# Tuning a minibinder against a DUF2958 domain-containing protein

The target was a DUF2958 domain-containing protein from the Rhizobium/Agrobacterium group.

Target sequence: MDKRKRAQRIQLISPESDVPCLQNGRKARLRTEDKQMLLTRELANQLRRNSDNSETAQHDHKPVVKFFTPDANATWLFSELASDGDTLFGLCDLGHGYPELGYASLAEISTLRGRLGLLVERDHHFTADKPLSAYADAARSRSRIVA

Starting minibinder: MTEEEARAMLERRFGGPDVVYQPERLADAIERRLAAGEDFSPEEREVLELALEILEALFEIVGPKQRRAAPPETKRRVVEAVIARAAALLREEQ

In silico complex, binder last:
Amino acid sequence: MDKRKRAQRIQLISPESDVPCLQNGRKARLRTEDKQMLLTRELANQLRRNSDNSETAQHDHKPVVKFFTPDANATWLFSELASDGDTLFGLCDLGHGYPELGYASLAEISTLRGRLGLLVERDHHFTADKPLSAYADAARSRSRIVA
Amino acid sequence: MTEEEARAMLERRFGGPDVVYQPERLADAIERRLAAGEDFSPEEREVLELALEILEALFEIVGPKQRRAAPPETKRRVVEAVIARAAALLREEQ
Repeated sequence: MDKRKRAQRIQLISPESDVPCLQNGRKARLRTEDKQMLLTRELANQLRRNSDNSETAQHDHKPVVKFFTPDANATWLFSELASDGDTLFGLCDLGHGYPELGYASLAEISTLRGRLGLLVERDHHFTADKPLSAYADAARSRSRIVA
Repeated sequence: MTEEEARAMLERRFGGPDVVYQPERLADAIERRLAAGEDFSPEEREVLELALEILEALFEIVGPKQRRAAPPETKRRVVEAVIARAAALLREEQ
């Protein structure tokens, strides 16, 4: 039996969550529990401190957190969180071979669901070993985040 | 067949957690046992066929490096979502 024909019959639906890294994207309502699931208070404080330092001088921070989609092909490394508590800055890889530095909404990421309806997860084993720019350079050369 | 019944059947028939909650191993086991003509009820067979199709479609989306790196609890959530989707598709056909 032809496995390719079978696979084409199964459609995996990813509702409304297909835009994981947006500049000025639509604001999604985020329940407090969803935000707490991706960030601890300590991680949010670290991201905030990095953002505060960048306001007074340009810094190349190490990423603080890695998020990933268990049922899609997206990965994010974030180093900063704005004072609004929602705007993250970092390296975004949407799985199309073009990882890019940019901004993303924590609320939007917290509501994203992949092809089986699974939420984005934080990689609890991630520890940065180099600045964000070095991750971006490596990702550019590999066409994907290596972390 | 409900999601809970399908999960219980998989756990009972497909061995311990090292097979059921490993997406690639589960897909291989389902494929082999269906091909071998193992005696499954019609509902069991249909859920297994749907689960296999869903797993194979997922493998085309999520690359092998990402799948290997996933933590055990993530792999469990993936399998549970596959089972839930397969059971839901079966219910829609009925």

All structures here were computed, and the effects on binding are predictions that no experiment has tested.

## Binder helices 4 and 6

The first trial was I61K, in helix 4 of the binder, where Ile61 lay against target Arg115. The variant was predicted to be a far weaker binder than the starting design, and it was dropped. No reliable pose emerged, so there were no new contacts to read. Isoleucine can cover the aliphatic stem of an arginine, whereas lysine would bring a second positive charge alongside it, which may have been the trouble.

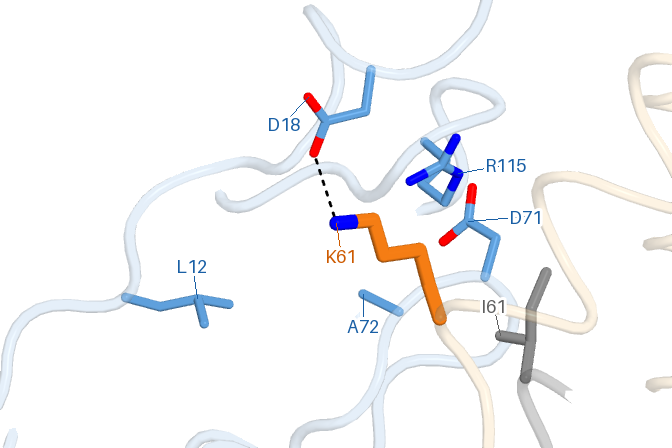
The I61K site with target Asp71, Ala72 and Arg115, showing the old side chain in gray, the new one in orange and target residues in blue. Each close-up shows one of several predicted models, with close polar atoms joined by dashes; the text follows the consensus of the predictions, so the two can differ.

Next came V78T in helix 6, where the valine packed against target Leu118. With this mutation the binder ranked far below the starting design in predicted binding. Thr78 only grazed target Leu116 and Leu118. Binder Thr74 also lost touch with target Phe68, although binder Ile61 reached target Asn73. Threonine has nearly the shape of valine, so the likely fault was putting a hydroxyl in place of a methyl beside the leucines.

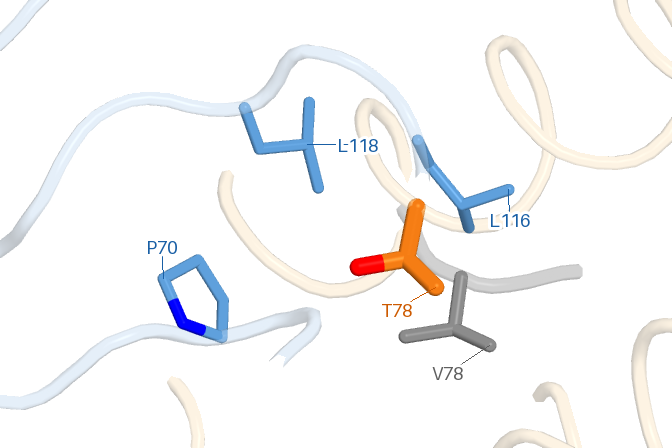
V78T beside target Pro70, Leu116 and Leu118.

The third trial combined E56L, A81H and L89F. Binder Ala81 sat on target Leu116 and Leu118, Leu89 brushed target Ile10, and Glu56 had no lasting contact. The model said the set greatly weakened the interface. His81 kept only target Leu118, neither Leu56 nor Phe89 engaged the target, and binder Glu53 came off target Ile10. A bulky, polar ring may have fitted badly where alanine had nestled, but the three mutations were not separated.

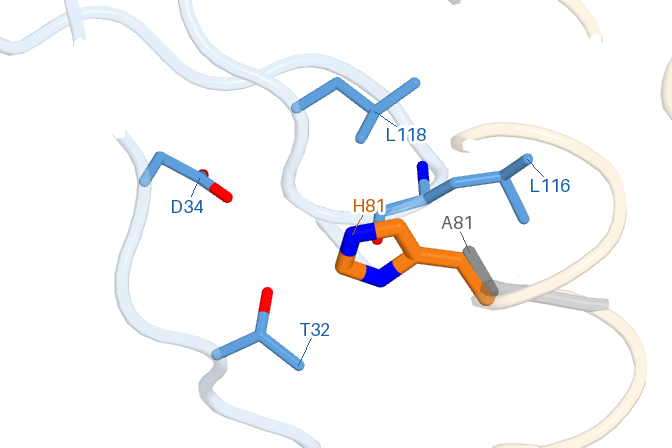
A81H near target Leu116 and Leu118, with the old binder superposed on the new pose.

I54V and K75N were then tried together. Binder Ile54 packed on target Ile10, while Lys75 had no regular partner. Following these mutations, the complex showed improved predicted binding, and this variant became the working design. The pose shifted, leaving Val54 just touching target Leu116 and Asn75 free. Binder Glu53 lost its salt bridge to target Arg6 and its packing on both Arg6 and Ile10. These contacts did not explain the gain, and neither mutation could be credited alone.

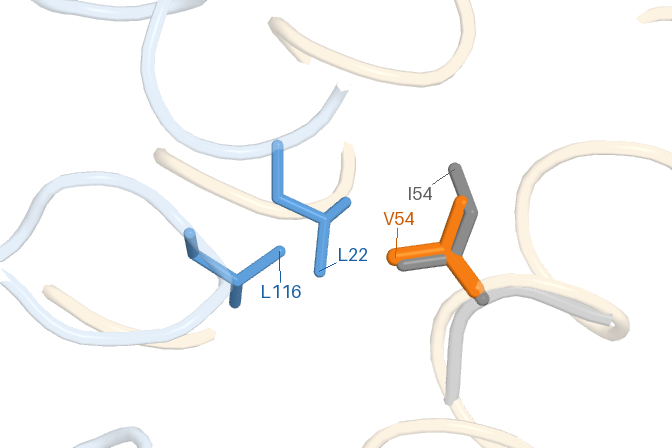
I54V with target Leu22 and Leu116, the old binder overlaid on the new pose.

## Around target Glu121 and Arg144

R77V replaced a helix 6 arginine that formed a salt bridge with target Glu121. Predicted binding dropped, and the mutation was not kept. In a shifted pose, Val77 packed on target Leu118 and binder Pro71 met target His125. The added nonpolar contact apparently did not make up for taking a charged partner away from the glutamate.

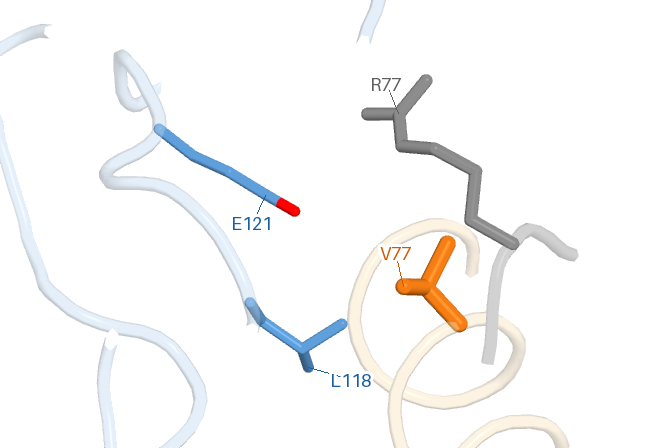
R77V between target Leu118 and Glu121.

K65E reversed a charge in helix 5. Binder Lys65 lay close to target Arg142, and in the starting design it had been near Arg144 too. When the mutation was introduced, the modeled complex was tighter, and K65E joined the working design. The pose adjusted, with Glu65 lying along target Arg144 and forming a salt bridge to it. As this was a single change, the gain was its own, most plausibly from turning repulsion into attraction.

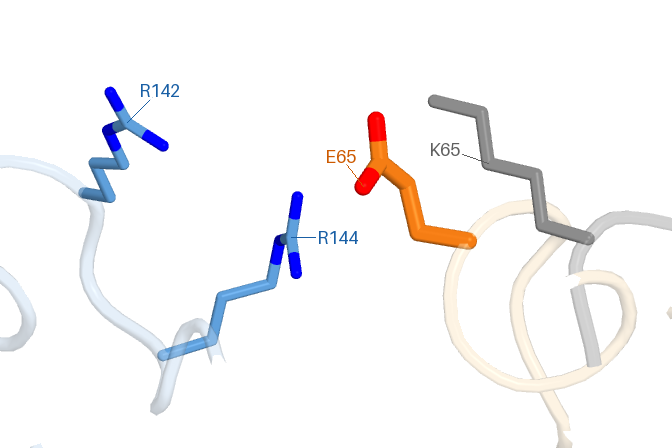
K65E with target Arg142 and Arg144.

## Target His125 and the N-terminal segment

The seventh trial paired P71H with E93Q. Binder Pro71, in a loop, rested on target His125, and Glu93, at the end of helix 6, made a salt bridge with target Arg9. The variant was predicted to bind about as well as the working design, which was retained. The pose moved, and His71 both packed on and hydrogen-bonded to target His125, while Gln93 had no partner. The gain and the loss may have canceled, or both may have mattered little.

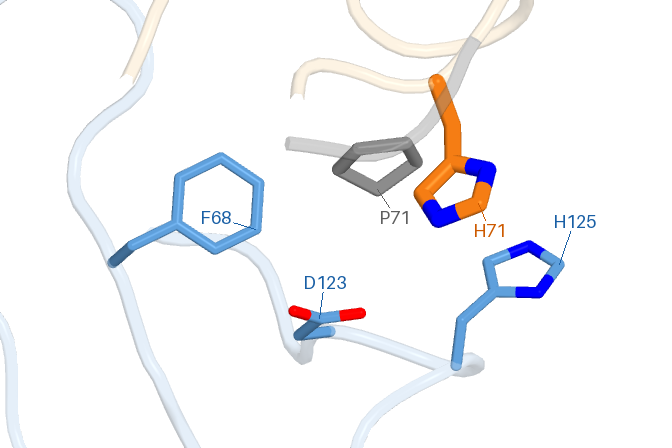
P71H with target Phe68, Asp123 and His125.

E73V and R85K both lay in helix 6. Binder Glu73 just reached target His125, and Arg85 skimmed target Ile10, Leu12 and Ile13. With this pair, the binder ranked far below the working design in predicted binding. Val73 made no stable contact, and Lys85 packed on target Pro20 in an altered pose. Such light original contacts gave little explanation for so large a loss.

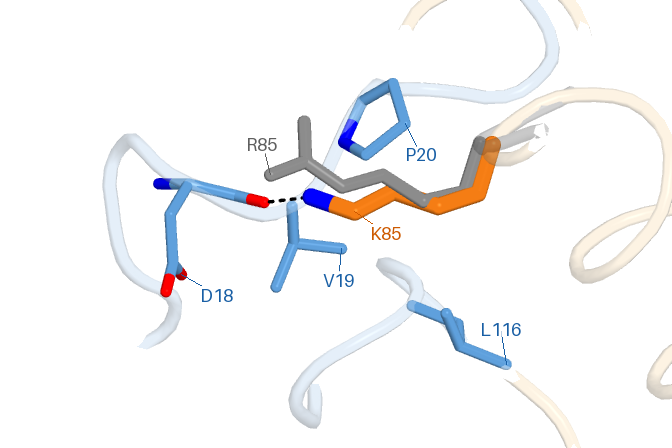
R85K near target Asp18, Val19, Pro20 and Leu116, with the old binder superposed on the new pose.

E93Q returned alongside V82L, again removing the binder's bridge to target Arg9. Binder Val82 had only a glancing contact with target Leu116. The model said the pair left the interface about as strong as before, and neither mutation was adopted. Although the pose shifted, Leu82 came into no fuller contact than the valine, and Gln93 was again free. Two level results suggested that the Arg9 bridge was dispensable.

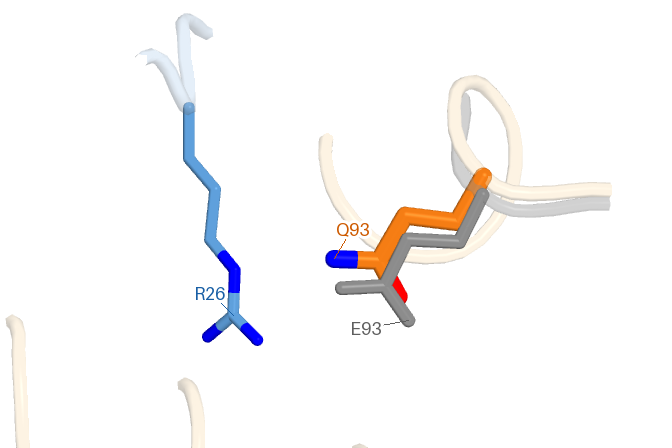
E93Q near target Arg26, with the old binder overlaid on the new pose.

The tenth trial combined E49D and E92Q. Binder Glu49 grazed target Arg6, and Glu92 touched nothing consistently. Following the pair, the complex showed essentially unchanged predicted binding, so the working design stood. Asp49 kept the same faint contact and Gln92 made none, as might be expected of conservative changes at the margin.

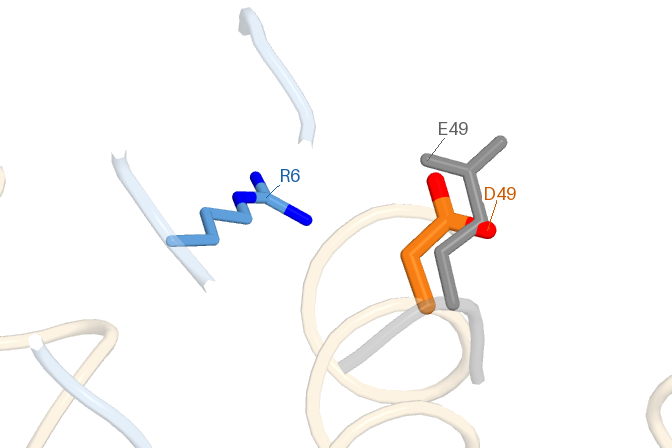
E49D beside target Arg6.

## The binder surface near target Phe68 and Pro70

A69R put a long, charged side chain into helix 5, where the alanine had no steady contact with the target. Predicted binding stayed level, and the mutation was left out. Arg69 found no partner either, presumably remaining in solvent.

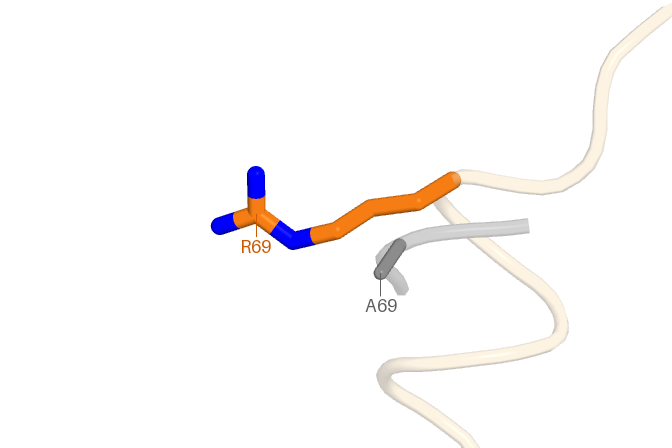
A69R, with no target residue near enough to be drawn.

E46L and T74D came next. Binder Glu46 had no regular contact, but Thr74 packed against target Phe68, Pro70 and Glu121 and hydrogen-bonded to the glutamate. When the pair was introduced, the complex was predicted to be much weaker, and both were discarded. The variant had no dependable pose. T74D was the likelier cause, though it was not isolated: aspartate lacks the methyl that suits a nonpolar patch, and it would face a carboxylate with another carboxylate.

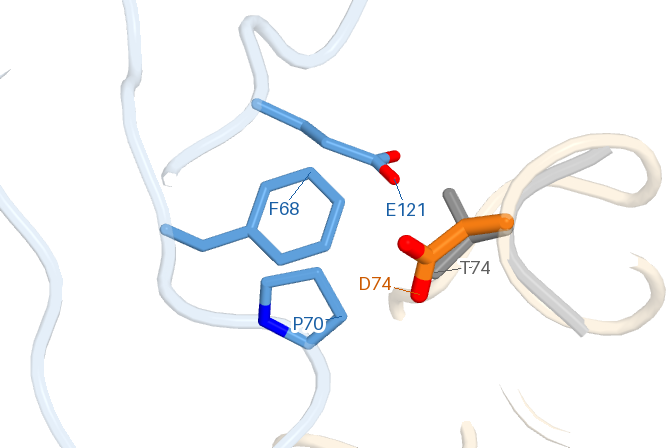
T74D with target Phe68, Pro70 and Glu121, the variant placed on the earlier design's pose.

The thirteenth trial brought together E24D, G63P and A70Y. None of the three original binder residues, one in helix 3 and two in loops, had a persistent target contact. This variant was predicted to be a stronger binder than the working design, and all three mutations were carried forward. Tyr70 packed on target Phe68 and Pro70 and hydrogen-bonded to the backbone of target Thr69 and Pro70. Pro63 brushed target Asn73, and Asp24 stayed clear. The tyrosine, offering both a ring and a hydroxyl, was the most plausible contributor, but proline might also have helped by stiffening its loop.

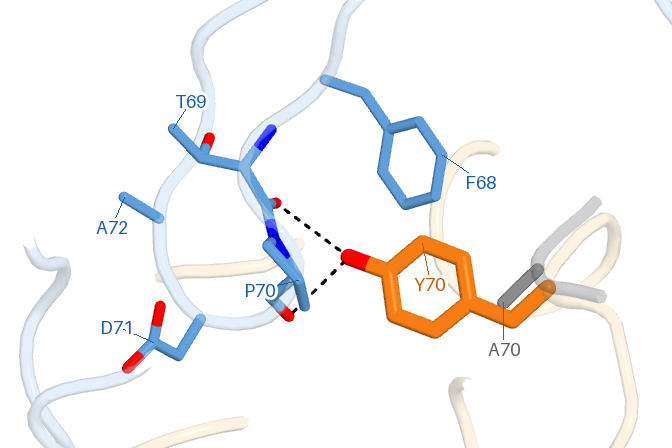
A70Y with the target stretch from Phe68 to Ala72.

F14I and A51V changed a loop residue and a helix 4 residue of the binder, neither in steady contact with the target. With these, the binder ranked alongside the working design in predicted binding and did not replace it. Neither new side chain engaged the target. A shift in pose let binder Arg85 hydrogen-bond to the backbone of target Arg115, with no evident benefit.

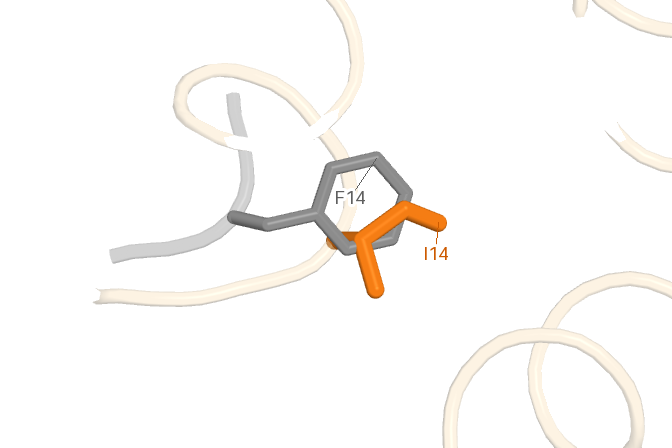
F14I, with no target residue close enough to show.

A51V was next combined with A69R, again replacing binder alanines that had no lasting contacts. The model said the interface held at about the same strength, and the working design was kept. Val51 remained out of contact. This time Arg69 hydrogen-bonded to the backbone of target Ala147 but also approached target Lys66, so repulsion may have offset the new bond.

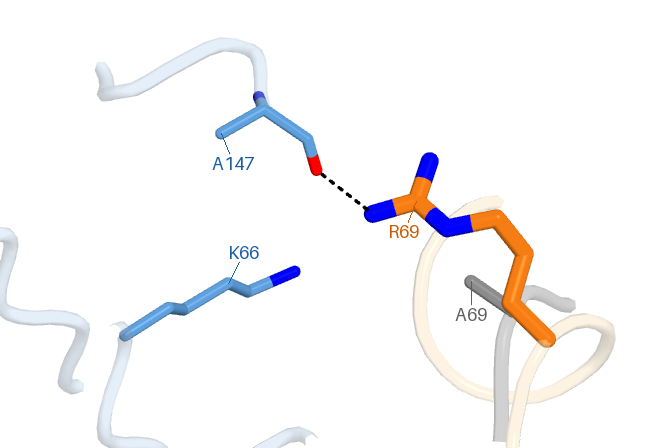
A69R with target Lys66 and Ala147.

## Binder helix 4 and the loop after helix 5

L58A and E60P both altered helix 4. Binder Leu58 packed on target Asp71 and Leu116, while Glu60 had no regular partner. Following these mutations, the complex showed severely impaired predicted binding. Ala58 retained only target Leu116, and Pro60 grazed target Asn73. In the shifted pose, binder Ile61 lost target Ala72 and Arg115, and binder Val62 lost target Asp71. New contacts from binder Ala57, Phe59 and Arg68 to target Arg115, Asp71 and Thr75, respectively, did not compensate. Shortening the leucine could have left a gap and the proline could have distorted the helix, and either might account for the loss.

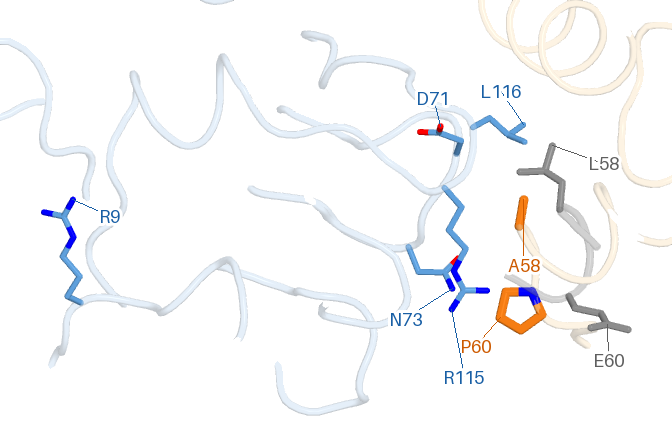
L58A and E60P with target Asp71, Asn73, Arg115 and Leu116.

Another trial combined E46Q, Y70W and R85K. Binder Tyr70 had its ring on target Phe68 and Pro70 and its hydrogen bonds to the target backbone. Arg85 lightly touched target Gln11, Leu12 and Leu116, and Glu46 was free. Given these mutations, predicted binding fell, and they were set aside. Trp70 preserved the packing but not the hydrogen bonds, Lys85 settled on target Leu116, and Gln46 made no contact. As the pose moved, binder Val62 left target Ala72, and binder Gln66 traded its bonds to the backbone of target Thr69 and Ala72 for one to Asn73. Losing these backbone bonds was a reasonable explanation, although R85K had now appeared in two losing variants and could have shared the blame.

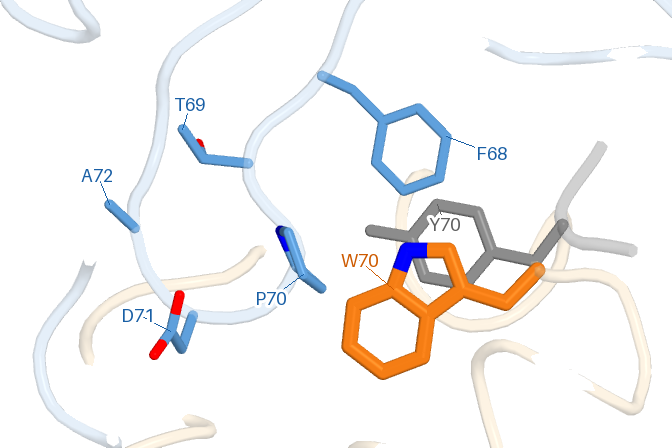
Y70W with target Phe68, Thr69, Pro70, Asp71 and Ala72.

D18E was tried with A51V, at two binder positions without steady target contacts. When they were introduced, the modeled complex was no different in binding strength, and the working design remained. Neither new residue reached the target. Binder Val78 lost its packing on target Leu118 at no apparent cost, a caution against explaining V78T by that contact alone.

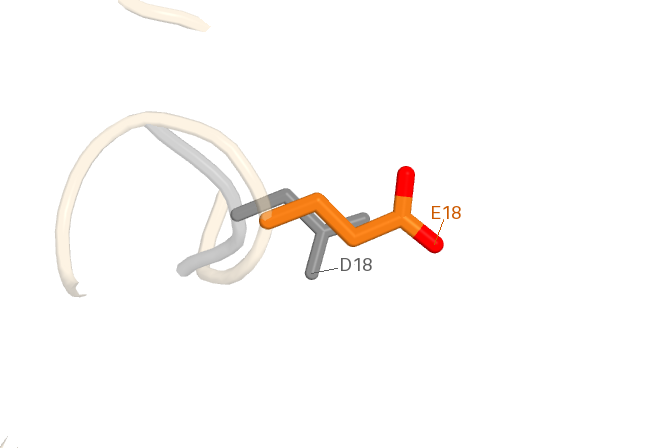
D18E, with no target residue within drawing range.

## The interface as a whole

The best design was the one from the thirteenth trial, carrying E24D, I54V, G63P, K65E, A70Y and K75N. It was predicted to bind far better than the starting design, and its interface was modeled with confidence.

Final minibinder: MTEEEARAMLERRFGGPDVVYQPDRLADAIERRLAAGEDFSPEEREVLELALEVLEALFEIVPPEQRRAYPPETNRRVVEAVIARAAALLREEQ

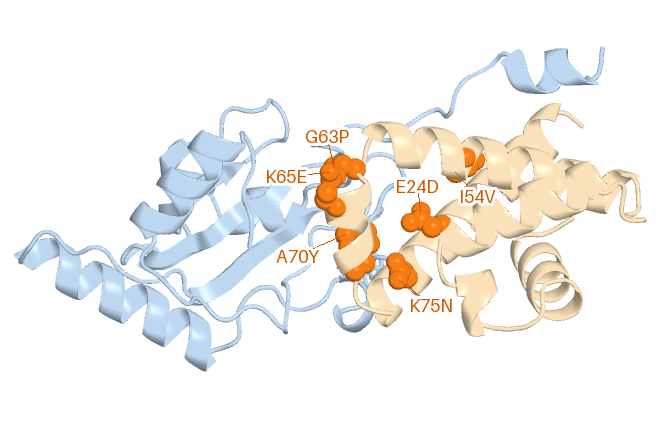
The final complex, with the target in pale blue, the binder in pale orange and side chains that differ from the start as orange spheres.

The predictions favored nonpolar side chains on helices 4 and 6 and the loop after helix 4. Binder Val54, Leu58, Ile61 and Val62 together covered target Ile10, Asp71, Ala72, Arg115 and Leu116, while the compact Val78 and Ala81 faced the target's leucines, Leu116 and Leu118. At target Phe68 and Pro70, the favored arrangement combined packing with hydrogen bonding, from binder Tyr70 and Thr74, with Gln66 bonding to the nearby target backbone.

The models also favored complementary charges: arginine at binder position 77 for target Glu121, and glutamate at 65 near target Arg144, though the final model showed that pair packing without a clear salt bridge. Binder Glu49 and Glu53 paired with target Arg6 in that model, but these bridges came and went and seemed less important.

The clearest things to avoid, on these predictions, were lysine at binder position 61 or 65, threonine at 78 and valine at 77. Aspartate at 74, histidine at 81, alanine at 58, proline at 60, tryptophan at 70, valine at 73 and lysine at 85 were also suspect, although each was seen only in combination with other mutations.